Binder design against ribosomal protein uL29

The target was large ribosomal subunit protein uL29 from Candidatus Berkelbacteria.

Target sequence: MKKRNHFLEKSKLTTAQLVAQLNILKSDLNDSRIKIQLQKFTKPHKINELRQQIAQINTIISQRIIKESNEAKTKRSN

Starting binder: MNLSPRELARLALEALASLIRDVRRGLGGPGLSPEEIAAALIRMVMRDDGGMVSAARRAARRLPDRDPDEEAFLRGLEEVEREQ

Structure prediction before any mutation:
């Protein structure tokens, strides 16, 4: 359930929104790592979810960067 | 939990620089240089939130020693600005 539409939902966001989400997710991941080092309990499932969402954003942005680069070259050539 | 303008600028730079690094590693091939990746990212972000790019630029200019991804950001920004 939780994985089913995460990628599709992120694909609808603007690139600026994805960058903002990426900051939040990386901050949450870092906080979770610190809590583990301090022997505070954190849910292992949360860490995996954060990593998965970060990977999804990276994939989407990579695809957009390739498309943007190709479109920029086309406009200059044509 | 209000972040100062300087803190927000640094976070914007960190996000953009980390994306340049992560995208370059994920593409794997010789297709795009770090500067080309940065320029494409900047073009897309500027369409939605030019303030984020301006803030990241200010944060990068404050750094005494920038890493390669932060340098790529500034070079990509110069490329985008030349196009305008």
């Amino acid at each position: 359930m939780k994985k089913r539409n995460h990628f599709l939902e992120k694909s609808k966001l603007t690139t600026a929104q994805l960058v903002a989400q990426l900051n939040i997710l990386k901050s949450d991941l870092n906080d979770s790592r610190i809590k583990i080092q301090l022997q505070k309990f954190t849910k292992p499932h949360k860490i995996n979810e954060l990593r998965q969402q970060i990977a999804q954003i990276n994939t989407i942005i990579s695809q957009r960067i390739i498309k943007e680069s190709n479109e920029a070259k086309t406009k200059r050539s044509n | 939990m209000n972040l100062s303008p300087r803190e927000l600028a640094r976070l914007a730079l960190e996000a953009l620089a980390s994306l340049i690094r992560d995208v370059r590693r994920g593409l794997g091939g010789p297709g795009l240089s770090p500067e080309e990746i940065a320029a494409a990212l900047i073009r897309m972000v500027m369409r939605d939130d030019g303030g984020m790019v301006s803030a990241a630029r200010r944060a990068a200019r404050r750094l005494p020693d920038r890493d390669p991804d932060e340098e790529a950001f500034l070079r990509g920004l110069e490329e985008v600005e030349r196009e305008q």

Every structure and binding effect described here was computed, and none was measured.

Step 1. It seemed that the binder edits L16E, L19A, A40G and R43E were together very unfavorable to predicted binding. In the starting design, L16 lay against target V19, while L19 met target V19, L22 and I61. On helix 2, A40 touched target I65 and E68, and R43 also touched that glutamate. The variant could not be placed reliably. Lost nonpolar surface, a helix-weakening glycine and an acid facing target E68 were all plausible causes.

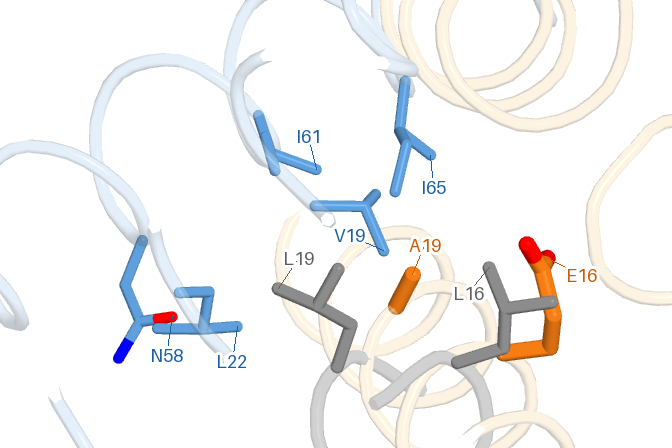
Binder edits L19A and L16E, laid onto the earlier pose near target V19, L22 and I61, with old side chains gray, new ones orange and target residues blue. Throughout, dashed lines are the polar contacts of just the one model drawn; the description keeps to bonds found in a majority of the models.

Step 2. For L19F with M44Y, the verdict was strongly destabilizing for predicted binding. Binder L19 had occupied a nonpolar patch, and M44 had reached target T15, R64, I65 and E68. No dependable complex emerged with rings at both positions, perhaps because these sites suited more flexible or compact side chains.

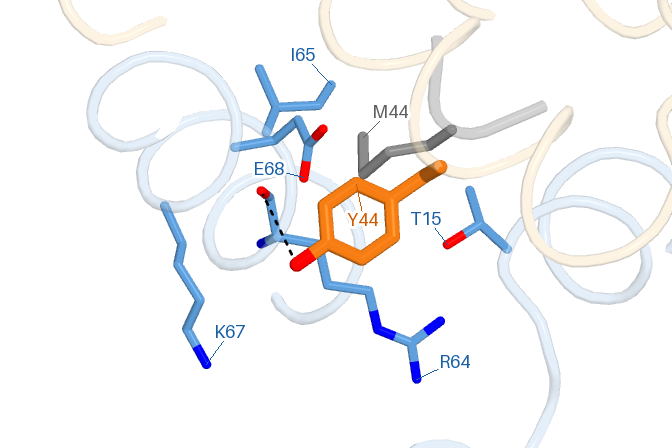
Binder edit M44Y beside target T15, R64, I65 and E68.

Step 3. Introducing L11Y and R43Y gave a steep decline in predicted binding. Binder L11 had hydrogen-bonded to target N23 through its backbone, and R43 had rested on target E68. The variant's position was uncertain. Tyrosine retains a backbone able to make that bond, so added bulk or the loss of a positive charge near the glutamate seemed likelier explanations.

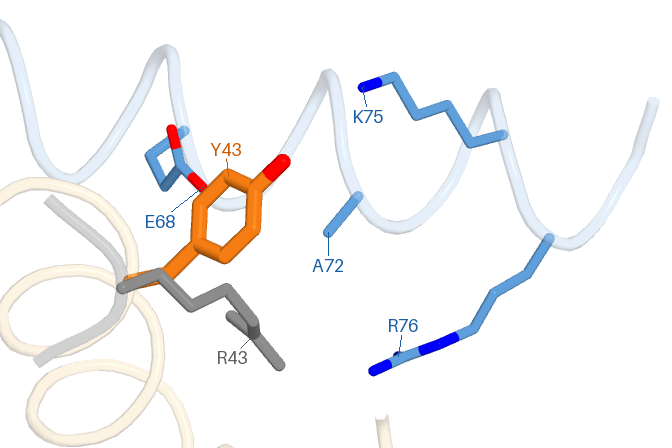
Binder edit R43Y, laid onto the earlier pose near target E68, A72, K75 and R76.

Step 4. L16T and L32V, placed in the running best, appeared highly unfavorable to predicted binding. The binder's leucines had touched target V19 from helix 1 and target S69 from the following loop. Both replacements are shorter and branch near the backbone, so they may have fallen short of those partners, though there was no trustworthy pose in which to check.

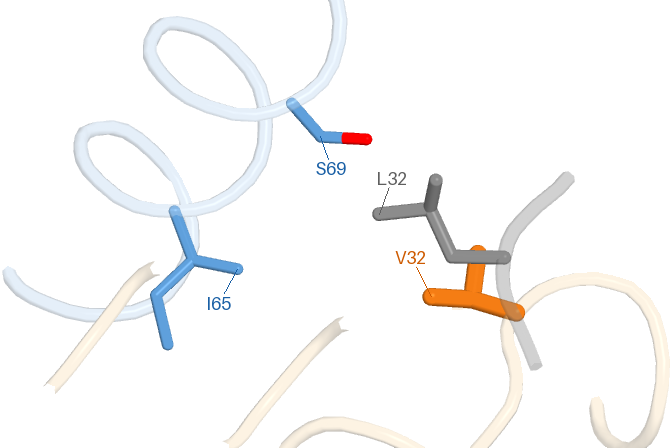
Binder edit L32V beside target I65 and S69.

Step 5. The variant with D22S, L32F, I37E and R43G was predicted to destabilize binding severely. Binder D22 had formed a salt bridge with target K26, while L32, I37 and R43 had met target S69, I65 and E68 respectively. No clear binding arrangement remained. Removing the salt bridge, putting an acid against an isoleucine or adding glycine to a helix could each have contributed.

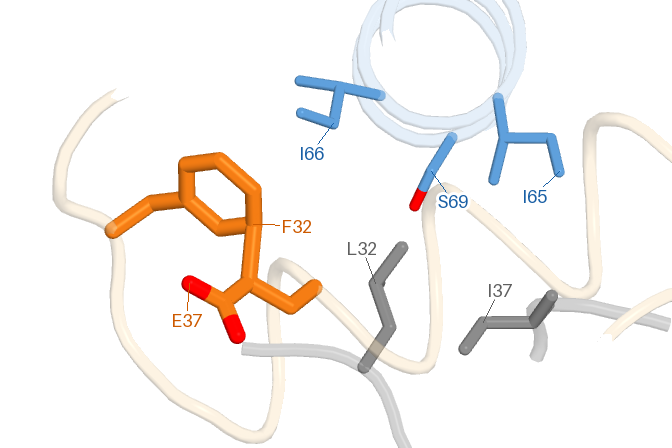
Binder edits L32F and I37E, laid onto the earlier pose near target I65, I66 and S69.

Step 6. With L19H and D48N came a large drop in predicted binding. Binder L19 had faced three aliphatic target side chains, and D48 had touched target T14. The variant found no well-defined position. A polar ring in a nonpolar patch looked more disruptive than exchanging an acid for its amide, but the two edits were not tested apart.

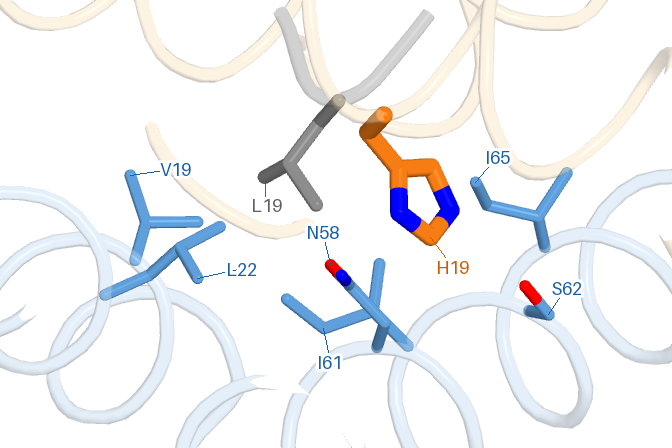
Binder edit L19H among target V19, L22, I61 and I65.

Step 7. L41H with D48Y seemed very unfavorable to predicted binding. Binder L41 had only grazed target T15, I61 and I65, and D48 had sat against target T14. The modelled complex became unreliable. Histidine may have disturbed the nonpolar packing around binder position 41, or tyrosine may have crowded the edge of the site.

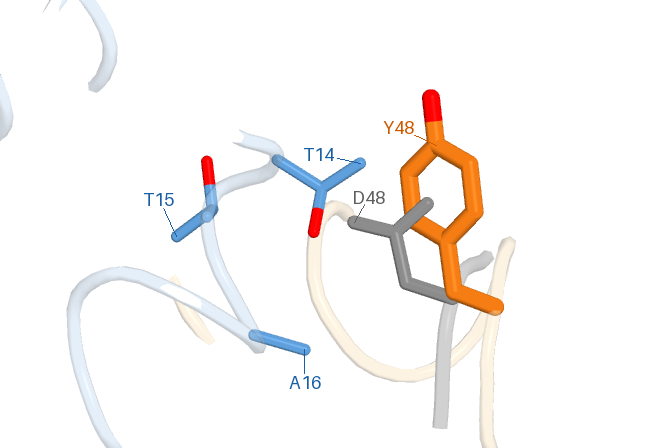
Binder edit D48Y, laid onto the earlier pose near target T14, T15 and A16.

Step 8. For D67S and E70Q, the verdict was roughly neutral for predicted binding. These binder positions, in a loop and in helix 4, had no lasting contact with the target before or after. Removing two charges away from the interface apparently mattered little, and the starting design remained the running best.

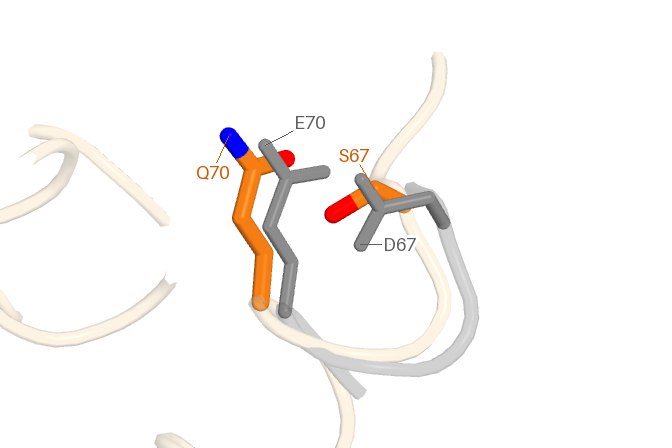
Binder edits D67S and E70Q, with no target residue near enough to draw.

Step 9. Introducing L8R, L27I, P30L and M44L improved predicted binding. Binder position 8 stayed clear of the target. In the loop, I27 kept the contact with target I66, and L30 joined it where proline had made no steady contact. Binder L44 retained methionine's partners, target T15, R64, I65 and E68. Elsewhere, binder L41 settled against target I65, while L19 lost touch with target V19. Fuller nonpolar cover of the two target isoleucines probably helped, although no single edit could be credited. All four were carried into the new running best.

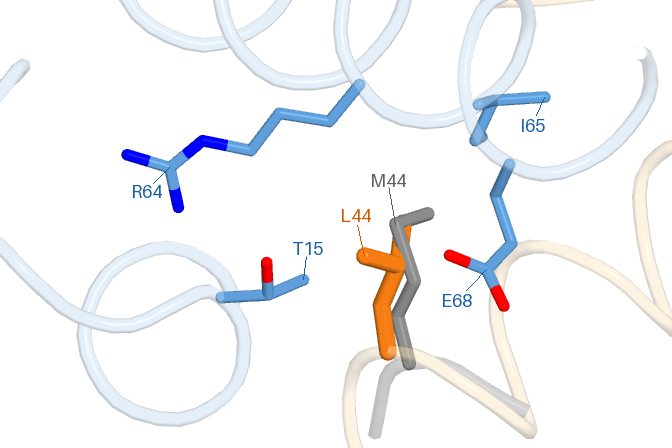
Binder edit M44L beside target T15, R64, I65 and E68.

Step 10. Placed in that running best, L11I, L32I, R43V and E83D appeared strongly unfavorable to predicted binding. Binder L11 had only brushed target N23, and E83 no longer had a steady partner. Binder L32 and R43, however, had been in contact with target S69 and E68, which made their replacements the likelier culprits. No credible pose was obtained to confirm this.

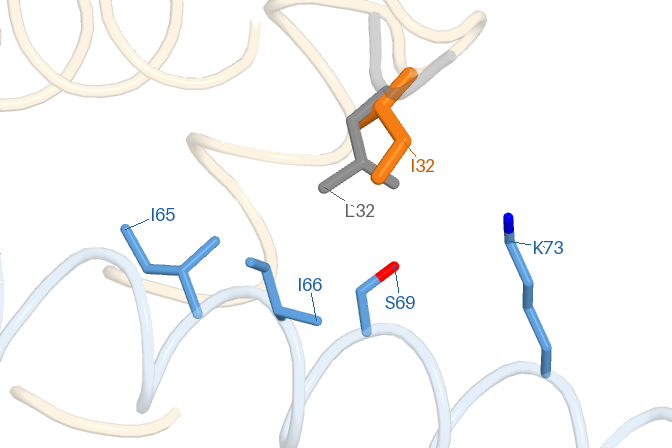
Binder edit L32I, laid onto the earlier pose near target I65, I66, S69 and K73.

Step 11. The pair L16D and A40I was judged heavily destabilizing for predicted binding. Binder L16 had covered target V19, and the small A40 had fitted against target I65 and E68. The variant's placement was unresolved. Aspartate is a poor partner for valine, and isoleucine at position 40 may have held the binder and target helices apart.

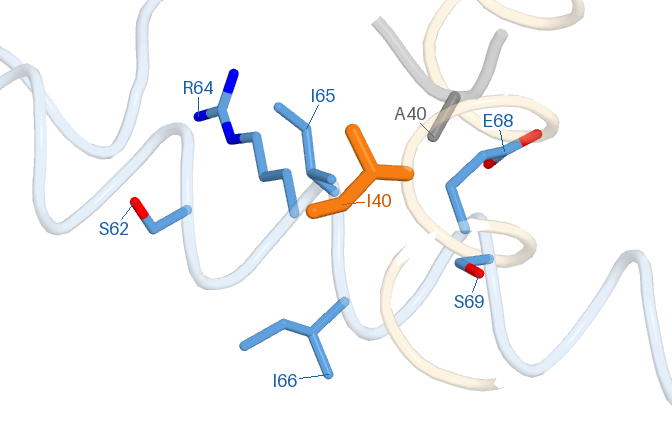
Binder edit A40I, laid onto the earlier pose near target R64, I65, E68 and S69.

Step 12. Introducing L41I and L44N brought a sharp fall in predicted binding. Both binder leucines had lain against target I65, with L44 also reaching target T15, R64 and E68. No convincing complex was found. The short, polar asparagine probably filled that space poorly, though the altered branching at position 41 could also have mattered.

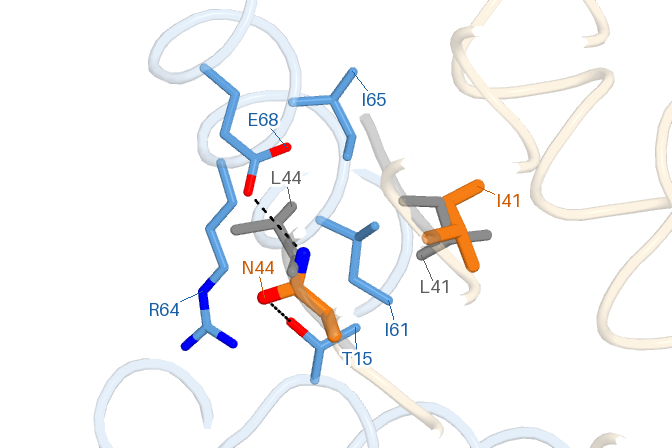
Binder edits L44N and L41I near target T15, I61, R64, I65 and E68.

Step 13. It seemed that D22S, I27F, L32E and L44A were jointly very unfavorable to predicted binding. Binder S22 lost the salt bridge to target K26 and only skimmed target N58. Of leucine's partners, A44 kept just target T15, and binder I37 and R43 came away from target I65 and E68. There were gains too: binder F27 reached target S62 as well as I66, E32 made a hydrogen bond to target S69 and a salt bridge to target K73, and V45 met target T15. Binder R21 also moved away from the like charge of target K26. These gains apparently could not repay the lost salt bridge and central packing.

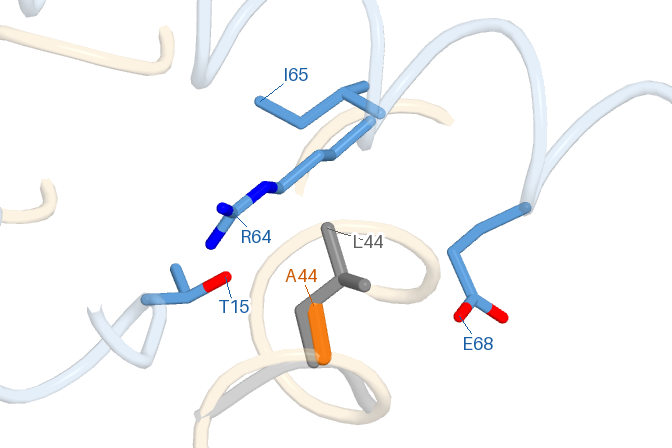
Binder edit L44A beside target T15, R64, I65 and E68.

Step 14. For L11I with L19T, the verdict was stabilizing for predicted binding. Binder I11 grazed target N23 just as leucine had. Binder T19 kept target L22 and I61 and regained target V19. Nearby, binder D22 now lay against target N58 and hydrogen-bonded to it. Binder V45 gained target T15, while M52 lost target V19. Threonine, compact but still offering a methyl group, may have let helix 1 seat more snugly, though its effect was not isolated. Both edits were kept in the running best.

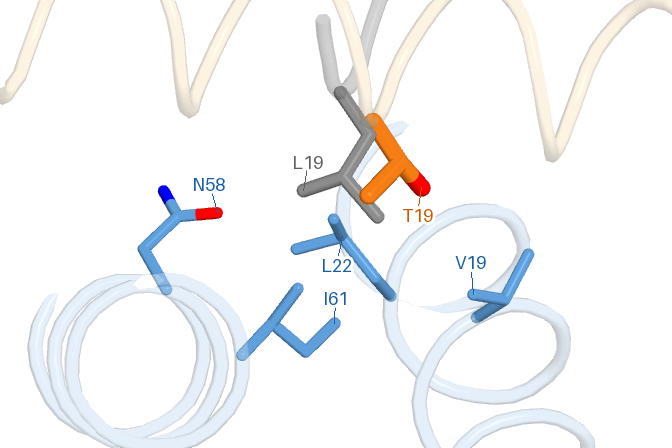
Binder edit L19T beside target V19, L22, N58 and I61.

Step 15. Introducing T19L and L44D caused a large decline in predicted binding. With leucine restored, binder position 19 again missed target V19, and binder D22 lost target N58, supporting a link between threonine and those contacts. Binder D44 hydrogen-bonded to target T15 but gave up the packing against target R64, I65 and E68, and brought its negative charge close to that glutamate. Binder A40 lost the glutamate too. Since earlier designs had tolerated L19, the aspartate probably did much of the damage.

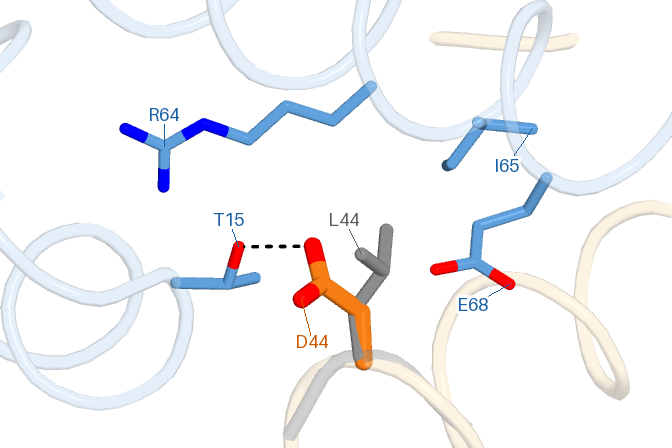
Binder edit L44D beside target T15, R64, I65 and E68.

Step 16. E14Q and D48T, placed in the running best, seemed inconsequential for predicted binding. Binder position 14 touched target N23, and position 48 touched target T14, both before and after. Neither contact appeared to need a negative charge. The edits were not carried forward.

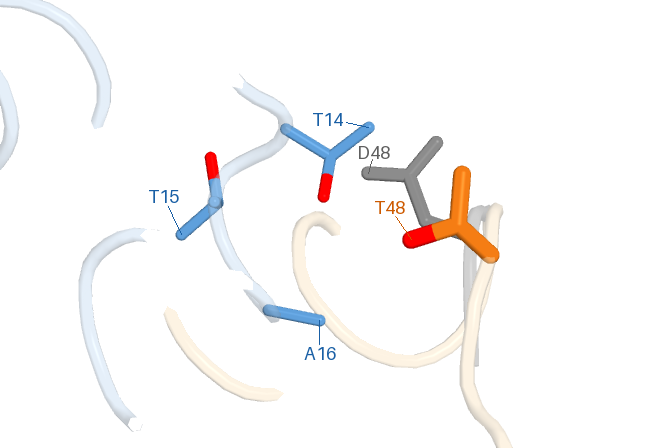
Binder edit D48T beside target T14, T15 and A16.

Step 17. The variant with I37V and L44F was predicted to be destabilizing for binding. The shorter binder V37 made only glancing contact with target I65, where isoleucine had packed. Binder F44 kept target T15, R64 and E68 but lost target I65. Both edits thus uncovered the same target isoleucine, a likely reason for the decline.

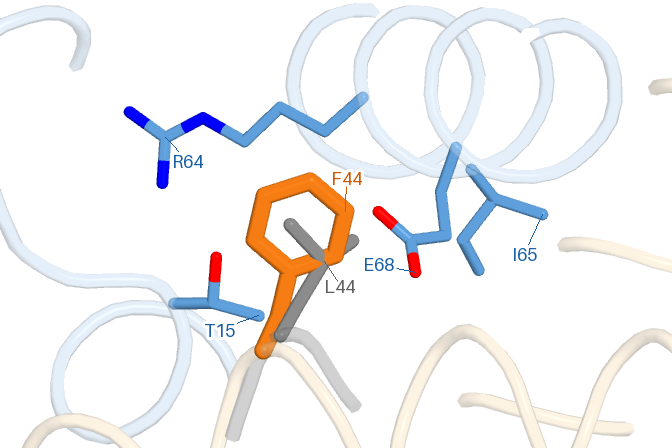
Binder edit L44F beside target T15, R64, I65 and E68.

Step 18. Introducing L32E, I37T, L41D and L44F lowered predicted binding greatly. Binder L32 had touched target S69, while I37, L41 and L44 had all gathered on target I65. The variant could not be positioned with any certainty. Replacing that aliphatic cluster with a hydroxyl, an acid and a rigid ring probably left target I65 without a suitable surface.

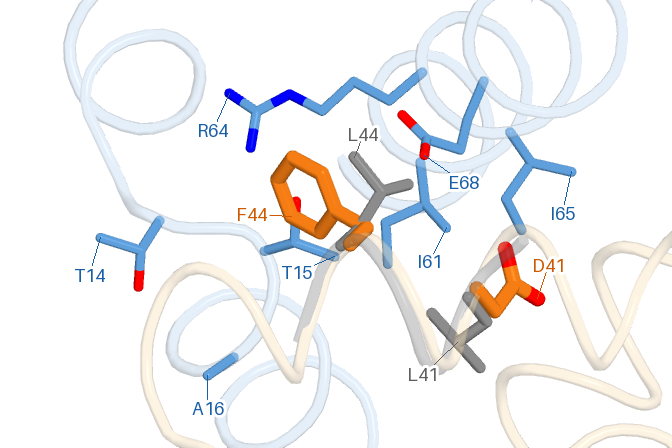
Binder edits L44F and L41D, laid onto the earlier pose near target T15, I61, R64, I65 and E68.

The best design overall came from step 14 and carried L8R, L11I, L19T, L27I, P30L and M44L. Its modelled interface was well defined, and its predicted binding was far better than that of the start.

Final binder: MNLSPRERARIALEALASTIRDVRRGIGGLGLSPEEIAAALIRLVMRDDGGMVSAARRAARRLPDRDPDEEAFLRGLEEVEREQ

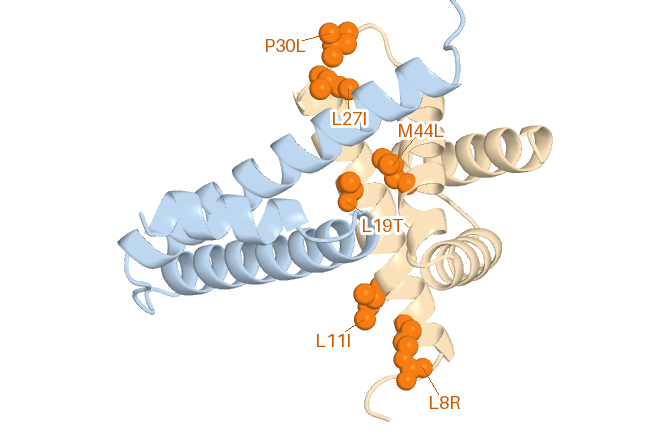
The final complex, with the target pale blue, the binder pale orange and side chains that differ from the start as orange spheres.

The predictions favored, above all, aliphatic cover for target I65 and I66. Binder V23, I37, A40, L41 and L44 surrounded the first, and binder I27 and L30 covered the second. Position 44 did best with leucine and accepted methionine, whereas every variant with an aromatic, short or polar residue there fared worse. On helix 1, the favored arrangement had L16 against target V19, a compact T19 against target V19, L22 and I61, and an acidic D22 engaging target K26 and N58. Toward the edges, binder L32 met target S69, while R43 and R47 faced target E68, the latter through a salt bridge. Binder positions 14 and 48 accepted glutamine and threonine, and 67 and 70 tolerated losing their charges.

Most edits were tested in groups, so the cautions are inferences. The predictions argued against rings at binder positions 19 and 44, acids at 16, 37, 41 and 44, glycine or added bulk at 40, and replacing L32 or R43. They also argued against trading the central nonpolar packing for new polar contacts.